The target is DNA-deoxyinosine glycosylase from an Alphaproteobacteria bacterium.

Target sequence: MKASTESSIPKRSFPPIADARARVLVLGTLPGEESLRRREYYAHPRNLFWPIVFALFGATPAMNYAERLAFVAARRIALWDVCELAEREASADAAIRRERPNAIDRLLDTHPLIRAVAFNGSGARRLYDRHFARRAELAYLALPSTSPAHARLDFAAKLARWTALREALSGL

Starting minibinder: MYEDMSYAELVNLFKKAVEAEAPIDFIMLLAKLILEKQEEDPGIAKRLGFTEDDLEDVADYLYN

Here is the predicted structure of the unmutated complex.
């Protein structure tokens, strides 16, 4: 099967979740192991992304992942990550892999209603600035990480900072 | 052998790797080792005098 050959080289990457109506692009660094295992954005059970994003709009997270994606799409939120990694090869002489940036400039060019880019954590922000120039017409939001080990801010403090995402959606 | 490095050595190397824009796979390896040592000894960061600023972003590279 020809399609299986192209899919036989797994990567640490996700395709973007974006439709033509997207207004804000949310970027993480790259998928975590649990997210890759489940093929779901922010799948680690203690990641606060879904609780926070639903709470911004007065809701609790849907249990079904497809419903979660429908929720963010209805709110004109696009999801991606800044970078990807190739799968580690069995012959492992090159044990250390360098990241490759996702085609974020192409996504922005093809989704002209996006008016803001939100970084989920300073890691995503640093990686973005490493590989991309910021565009003068876009707002850039530095949001506290929803990662489970980011203990500096509790849920309420993170939610308060994440209201900037809701404001960017409303002001557009 | 990065598994043989002390917690302090790993944290200092992680910070240097981030500042030097090292390959993300290397940064992720260090982050994993740091978190494993924290799991084994939950008080180690505070006991050795490491702050949240010293450990900023460790989790961002693992748990998205």
């Amino acid at each position: 099967m020809k399609a299986s050959t192209e899919s036989s080289i797994p990567k640490r990457s996700f395709p973007p979740i974006a439709d033509a109506r997207a207004r804000v692009l949310v970027l993480g660094t790259l998928p975590g192991e649990e997210s890759l295992r489940r093929r779901e954005y922010y799948a680690h059970p203690r990641n606060l992304f879904w609780p926070i994003v639903f709470a911004l709009f007065g809701a609790t997270p849907a249990m079904n992942y497809a419903e979660r994606l429908a929720f963010v799409a209805a709110r004109r939120i696009a999801l991606w990550d800044v970078c990807e990694l190739a799968e580690r090869e069995a012959s492992a002489d090159a044990a250390i892999r360098r990241e490759r940036p996702n085609a974020i400039d192409r996504l922005l060019d093809t989704h002209p209603l996006i008016r803001a880019v939100a970084f989920n954590g300073s890691g995503a922000r640093r990686l973005y600035d490493r590989h991309f120039a910021r565009r003068a017409e876009l707002a850039y939001l530095a949001l506290p990480s929803t990662s489970p080990a980011h203990a500096r801010l509790d849920f309420a403090a993170k939610l308060a900072r994440w209201t900037a995402l809701r404001e960017a959606l409303s002001g557009l | 052998m990065y598994e043989d490095m002390s917690y302090a050595e790993l944290v200092n190397l992680f910070k240097k790797a981030v500042e030097a824009e090292a390959p993300i796979d290397f940064i992720m390896l260090l982050a994993k080792l740091i978190l494993e040592k924290q799991e084994e000894d939950p008080g180690i960061a505070k006991r050795l005098g490491f702050t949240e600023d010293d450990l900023e972003d460790v989790a961002d590279y693992l748990y998205n």

All structures and binding outcomes described here are computed predictions, not measurements.

Introducing Phe26Tyr into the binder is predicted to lower binding. Phe26, in helix 2, rests against target Ile96, and with tyrosine there the binder cannot be placed reliably. The added hydroxyl may suit this nonpolar contact poorly.

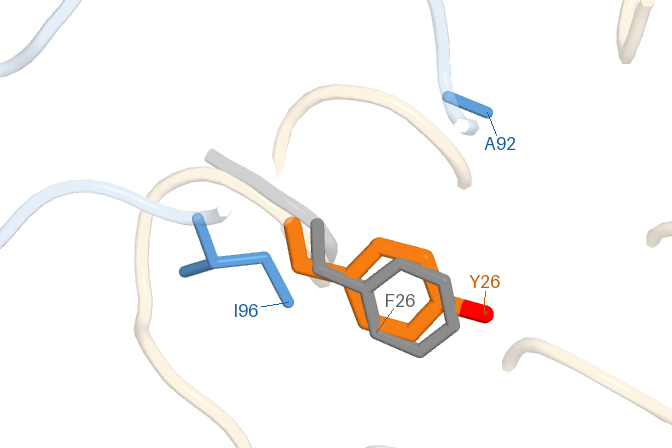
Phe26Tyr near target Ala92 and Ile96, with the old side chain gray, the new one orange and target residues blue. Dashes in these pictures mark polar contacts in a single prediction; the description keeps to bonds found in a majority of the models.

If Glu56Gln is introduced instead, the predicted verdict is impaired binding. Glu56, in helix 4, only grazes target Ser122, yet the mutant has no dependable pose. So light a contact explains little, though the negative charge may matter near the target's arginines.

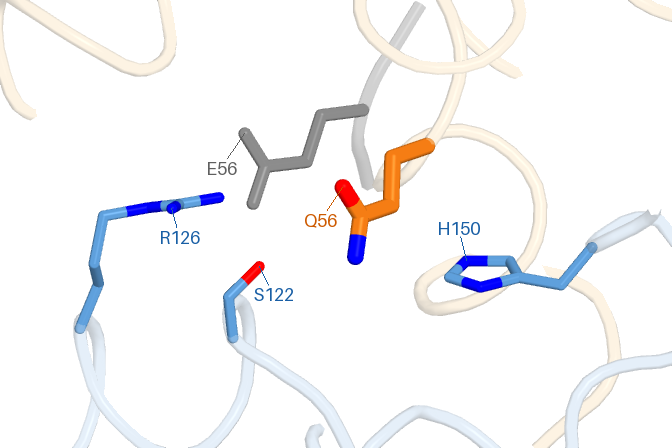
Glu56Gln with target Ser122, Arg126 and His150.

For the Leu62Val mutant, predicted binding improves greatly, and the substitution is kept. Both side chains at this helix 4 position merely brush target Gly32 and Glu33, so the benefit is probably indirect. The binder shifts: its Asp25 and Lys32 gain salt bridges to target Arg12 and Glu33, respectively, and its Glu21 hydrogen-bonds to target His131, while its Pro23 and Ile24 give up some packing.

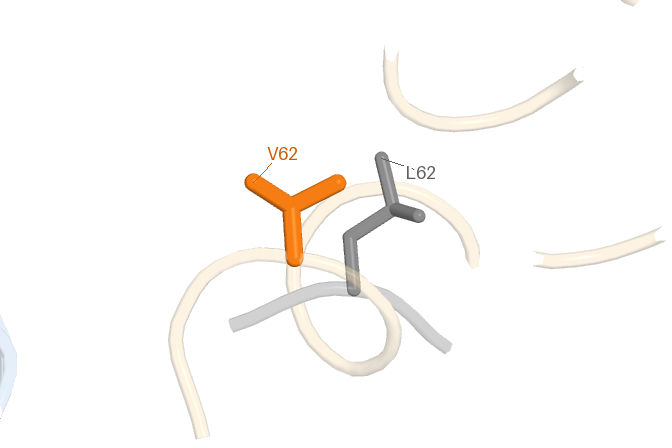
Leu62Val, with no target residue near enough to draw.

Against the best design so far, Ile24Leu/Glu52Asp is predicted to bind far worse. In helix 2, Ile24 nestles against target Leu30, Cys83, Leu85 and Glu99; leucine keeps only Glu99 of these and picks up Leu127. Binder position 52 touches target Arg152 either way. Losing isoleucine's particular fit is a plausible cause, but the substitutions are not tested apart.

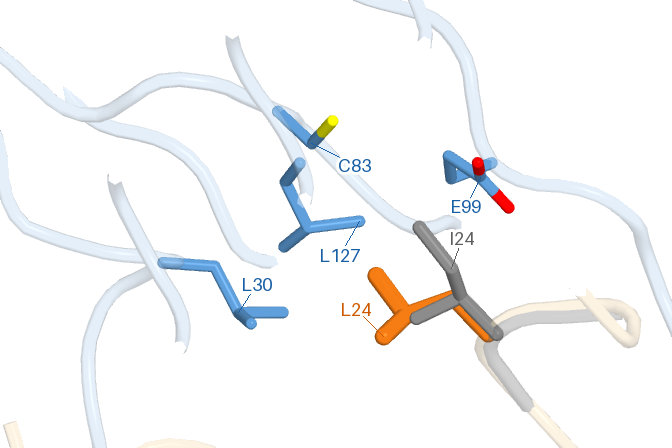
Ile24Leu with target Leu30, Cys83, Glu99 and Leu127, the old binder overlaid on the new pose.

What Tyr63Asn does is reduce predicted binding. Tyr63, at the end of helix 4, lies against target His44, Ser147 and Pro148 and hydrogen-bonds to Arg46. Asparagine retains a backbone hydrogen bond to target Asn47 but loses Ser147 and Arg46 as the pose moves, suggesting that the tyrosine's reach matters.

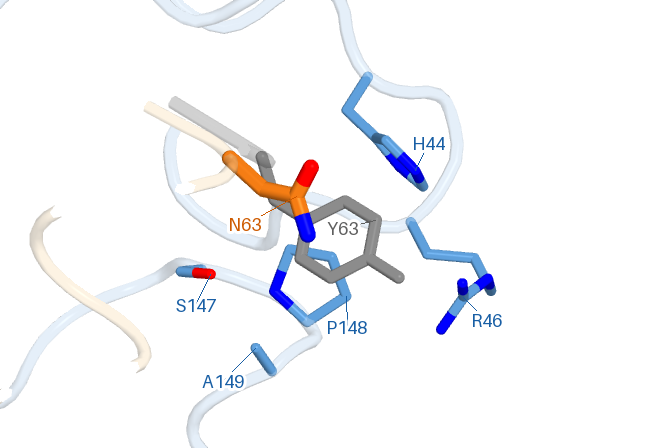
Tyr63Asn with target His44, Arg46, Ser147, Pro148 and Ala149.

Introducing Glu56Arg is expected to lower binding sharply. In the best design so far, Glu56 hydrogen-bonds to target Ser122 and the backbones of Ser122 and Ser145. Arginine loses these bonds and brings a positive charge close to target Arg152, and the binder shifts. Together with the glutamine result, this suggests a preference for a carboxylate here.

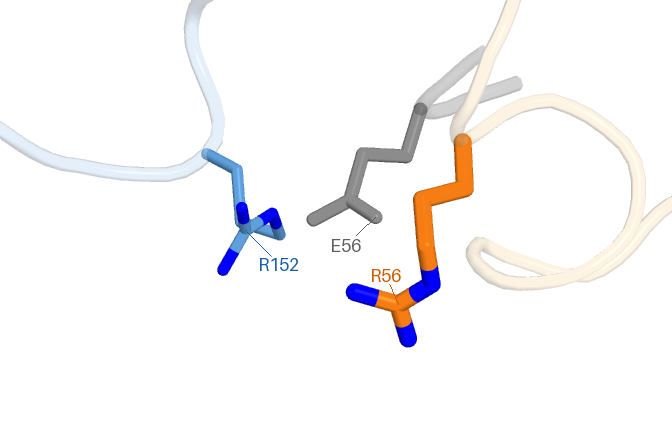
Glu56Arg with target Arg152, the old binder overlaid on the new pose.

With Asp60Leu/Tyr63His, the computed verdict is severely impaired binding, and no reliable complex emerges. Asp60, in helix 4, hydrogen-bonds to target Ser145 and Ser147, which a leucine side chain cannot do. Histidine is shorter than tyrosine and may not reach target Arg46. Either substitution could be responsible.

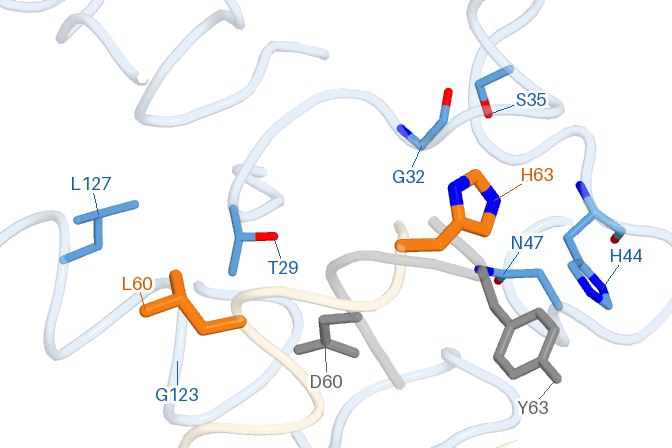
Asp60Leu/Tyr63His with target residues including Thr29, His44, Asn47 and Gly123.

For the Glu52Leu mutant, predicted binding stays about the same, and the substitution is not kept. Glu52, in helix 4, leans on target Arg152, whereas leucine only skims His150. The arginine contact appears dispensable in this pose.

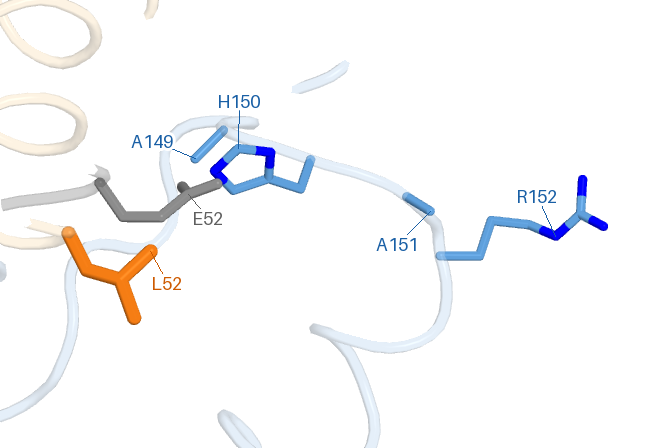
Glu52Leu with target Ala149, His150, Ala151 and Arg152.

Compared with the best design so far, Ala59Asn has far worse modelled binding. Ala59, in helix 4, sits against target Ala149, and the mutant finds no convincing placement. A larger, polar side chain probably fits badly where two small residues meet.

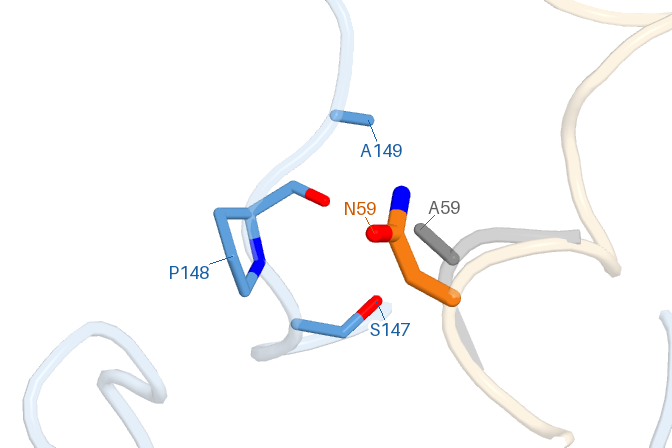
Ala59Asn with target Ser147, Pro148 and Ala149, the mutant overlaid on the earlier pose.

What Asp60Leu/Tyr61Glu does is greatly reduce predicted binding, leaving the pose uncertain. Leucine again removes the group that bonds to target Ser145 and Ser147, while glutamate puts a charge where the binder's Tyr61 covers target Thr29 and Leu30. Both look unfavorable, but their shares cannot be separated.

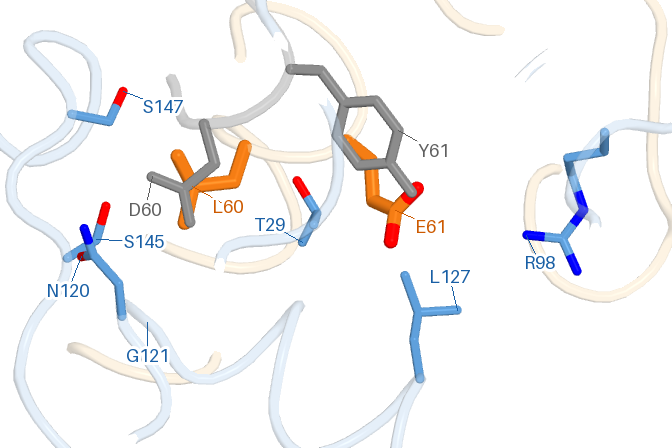
Asp60Leu/Tyr61Glu with target residues including Thr29, Leu127, Ser145 and Ser147.

Introducing Glu21Lys/Asp53Glu is predicted to raise binding greatly, and both substitutions join Leu62Val in the best design so far. In the loop before helix 2, position 21 trades salt bridges with target Arg98 and Arg130 and a bond to His131 for a hydrogen bond to the backbone of Glu99. In helix 4, Asp53 has no lasting partner, whereas the longer glutamate forms salt bridges with target Arg125 and Arg126. The pose moves, bringing binder Met28 against target Gly32 and Glu33 and costing some helix 4 hydrogen bonds. The new salt bridges could explain the gain, but neither substitution is tested alone.

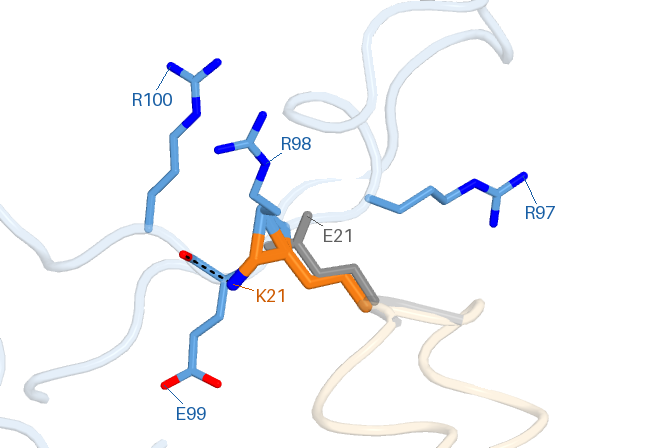
Glu21Lys with target Arg97, Arg98, Glu99 and Arg100, the old binder overlaid on the new pose.

If Ala20Ser is introduced, the predicted verdict is weaker binding. Ala20, in helix 1, makes no consistent contact, and serine scarcely reaches target Arg98. The cost may come through neighboring Lys21, which loses its bond to target Glu99 and approaches the like charge of Arg130.

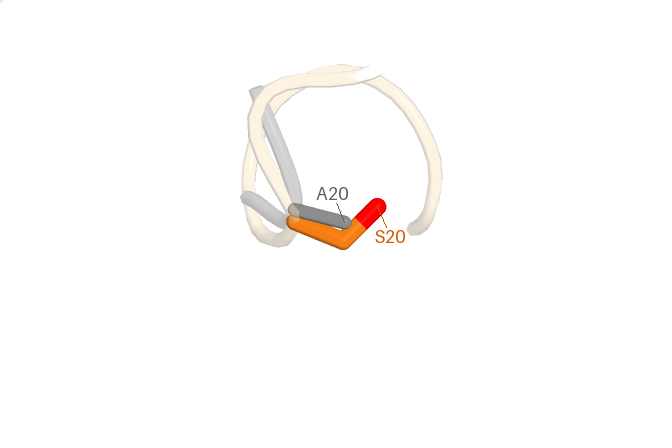
Ala20Ser, the old binder overlaid on the new pose, with no target residue near enough to draw.

For the Lys32His/Asn64Tyr mutant, computed binding deteriorates sharply, with no trustworthy pose. Lys32, in helix 2, forms a salt bridge with target Glu33 that a shorter, mostly neutral histidine is unlikely to keep. The binder's terminal Asn64 bonds through its backbone to target Gly32 and Ser35, an arrangement a bulky ring might disturb. The damage could come from either position.

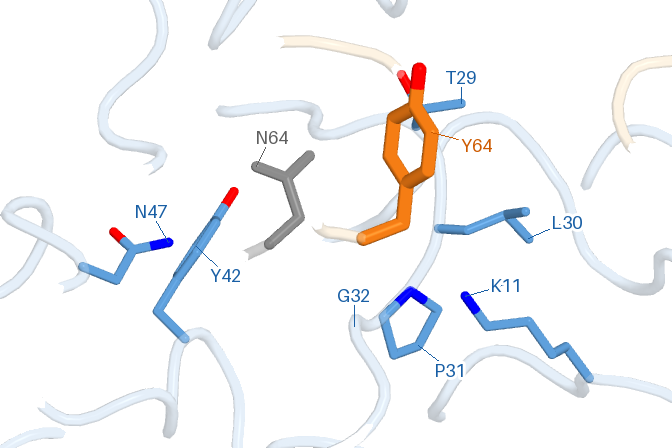
Asn64Tyr with target residues including Thr29, Gly32, Tyr42 and Asn47.

Set against the best design so far, Val62Tyr is predicted to bind worse. Like valine, tyrosine has only glancing contact with target Gly32, Glu33 and His44. Elsewhere, binder Asp60 exchanges its bond to target Thr29 for bonds to Ser145 and Ser147, and binder Lys21 releases target Glu99. Valine outdoes both leucine and tyrosine, so smaller size may help, though the direct contacts do not show why.

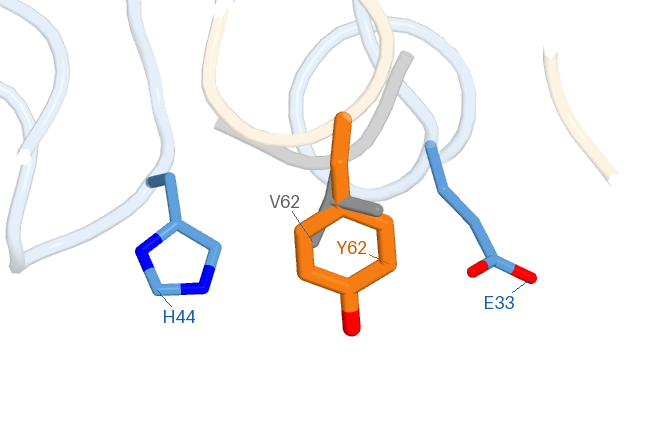
Val62Tyr with target Glu33 and His44.

The effect of Glu53Thr/Asp57Gln is a large drop in predicted binding, and the complex cannot be modelled reliably. From helix 4, Glu53 pairs with target Arg125 and Arg126, and binder Asp57 also pairs with Arg126. Both replacements are neutral, so the loss of charge complementarity is a likely cause, with each position's part unknown.

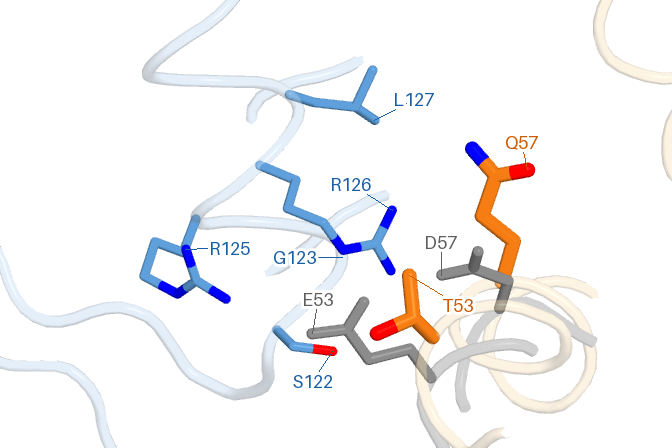
Glu53Thr/Asp57Gln with target Ser122, Gly123, Arg125, Arg126 and Leu127, the mutant overlaid on the earlier pose.

Introducing Glu39Gln/Asp60Gly is expected to lower binding severely. Glu39, in helix 2, makes a salt bridge with target Arg46, while glutamine finds no stable partner. Asp60 touches and hydrogen-bonds to target Thr29; glycine offers only a backbone bond and generally destabilizes helices. The binder shifts, and both substitutions may contribute.

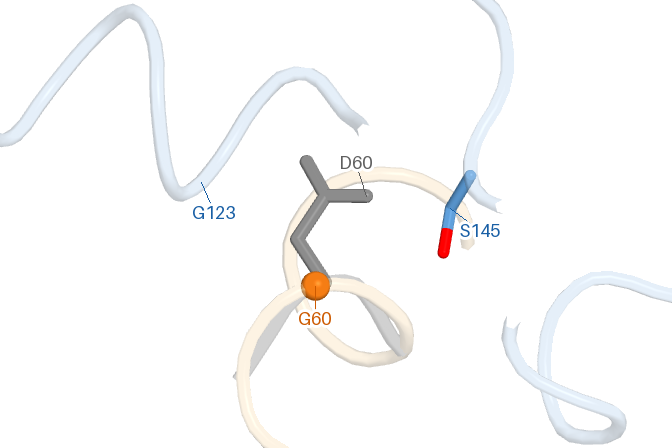
Asp60Gly with target Gly123 and Ser145, the old binder overlaid on the new pose.

The best design overall carries Glu21Lys/Asp53Glu/Leu62Val. It is predicted to bind far better than the starting design, with a confidently modelled interface.

Final minibinder: MYEDMSYAELVNLFKKAVEAKAPIDFIMLLAKLILEKQEEDPGIAKRLGFTEEDLEDVADYVYN

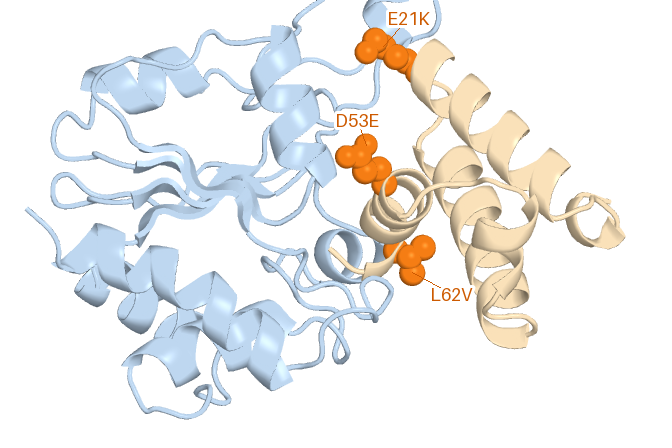
The final complex, with the target pale blue, the binder pale orange and the substituted side chains as orange spheres.

The predictions favor an acidic helix 4 facing the target's arginines and hydroxyl groups: binder Glu53 and Asp57 toward Arg125 and Arg126, Glu56 toward Ser122, and Asp60 toward Thr29. On the same helix they favor a small Ala59, a compact Val62, and tyrosines at 61 and 63, against target Leu30 and against His44 and Pro148, respectively. Position 52 tolerates leucine, at least in the earlier pose. Helix 2 supplies nonpolar packing through Ile24 and Met28, and its Lys32 and Glu39 pair with target Glu33 and Arg46; binder Lys21 adds a bond to the backbone of target Glu99.

The predictions argue against glutamine or arginine at binder position 56, larger side chains at 59 or 62, a short one at 63, and added hydroxyls at 20 or 26. Neutralizing 39, 53, 57 or 60, or altering 24, 32, 61 or 64, also looks risky, though that evidence comes only from paired substitutions.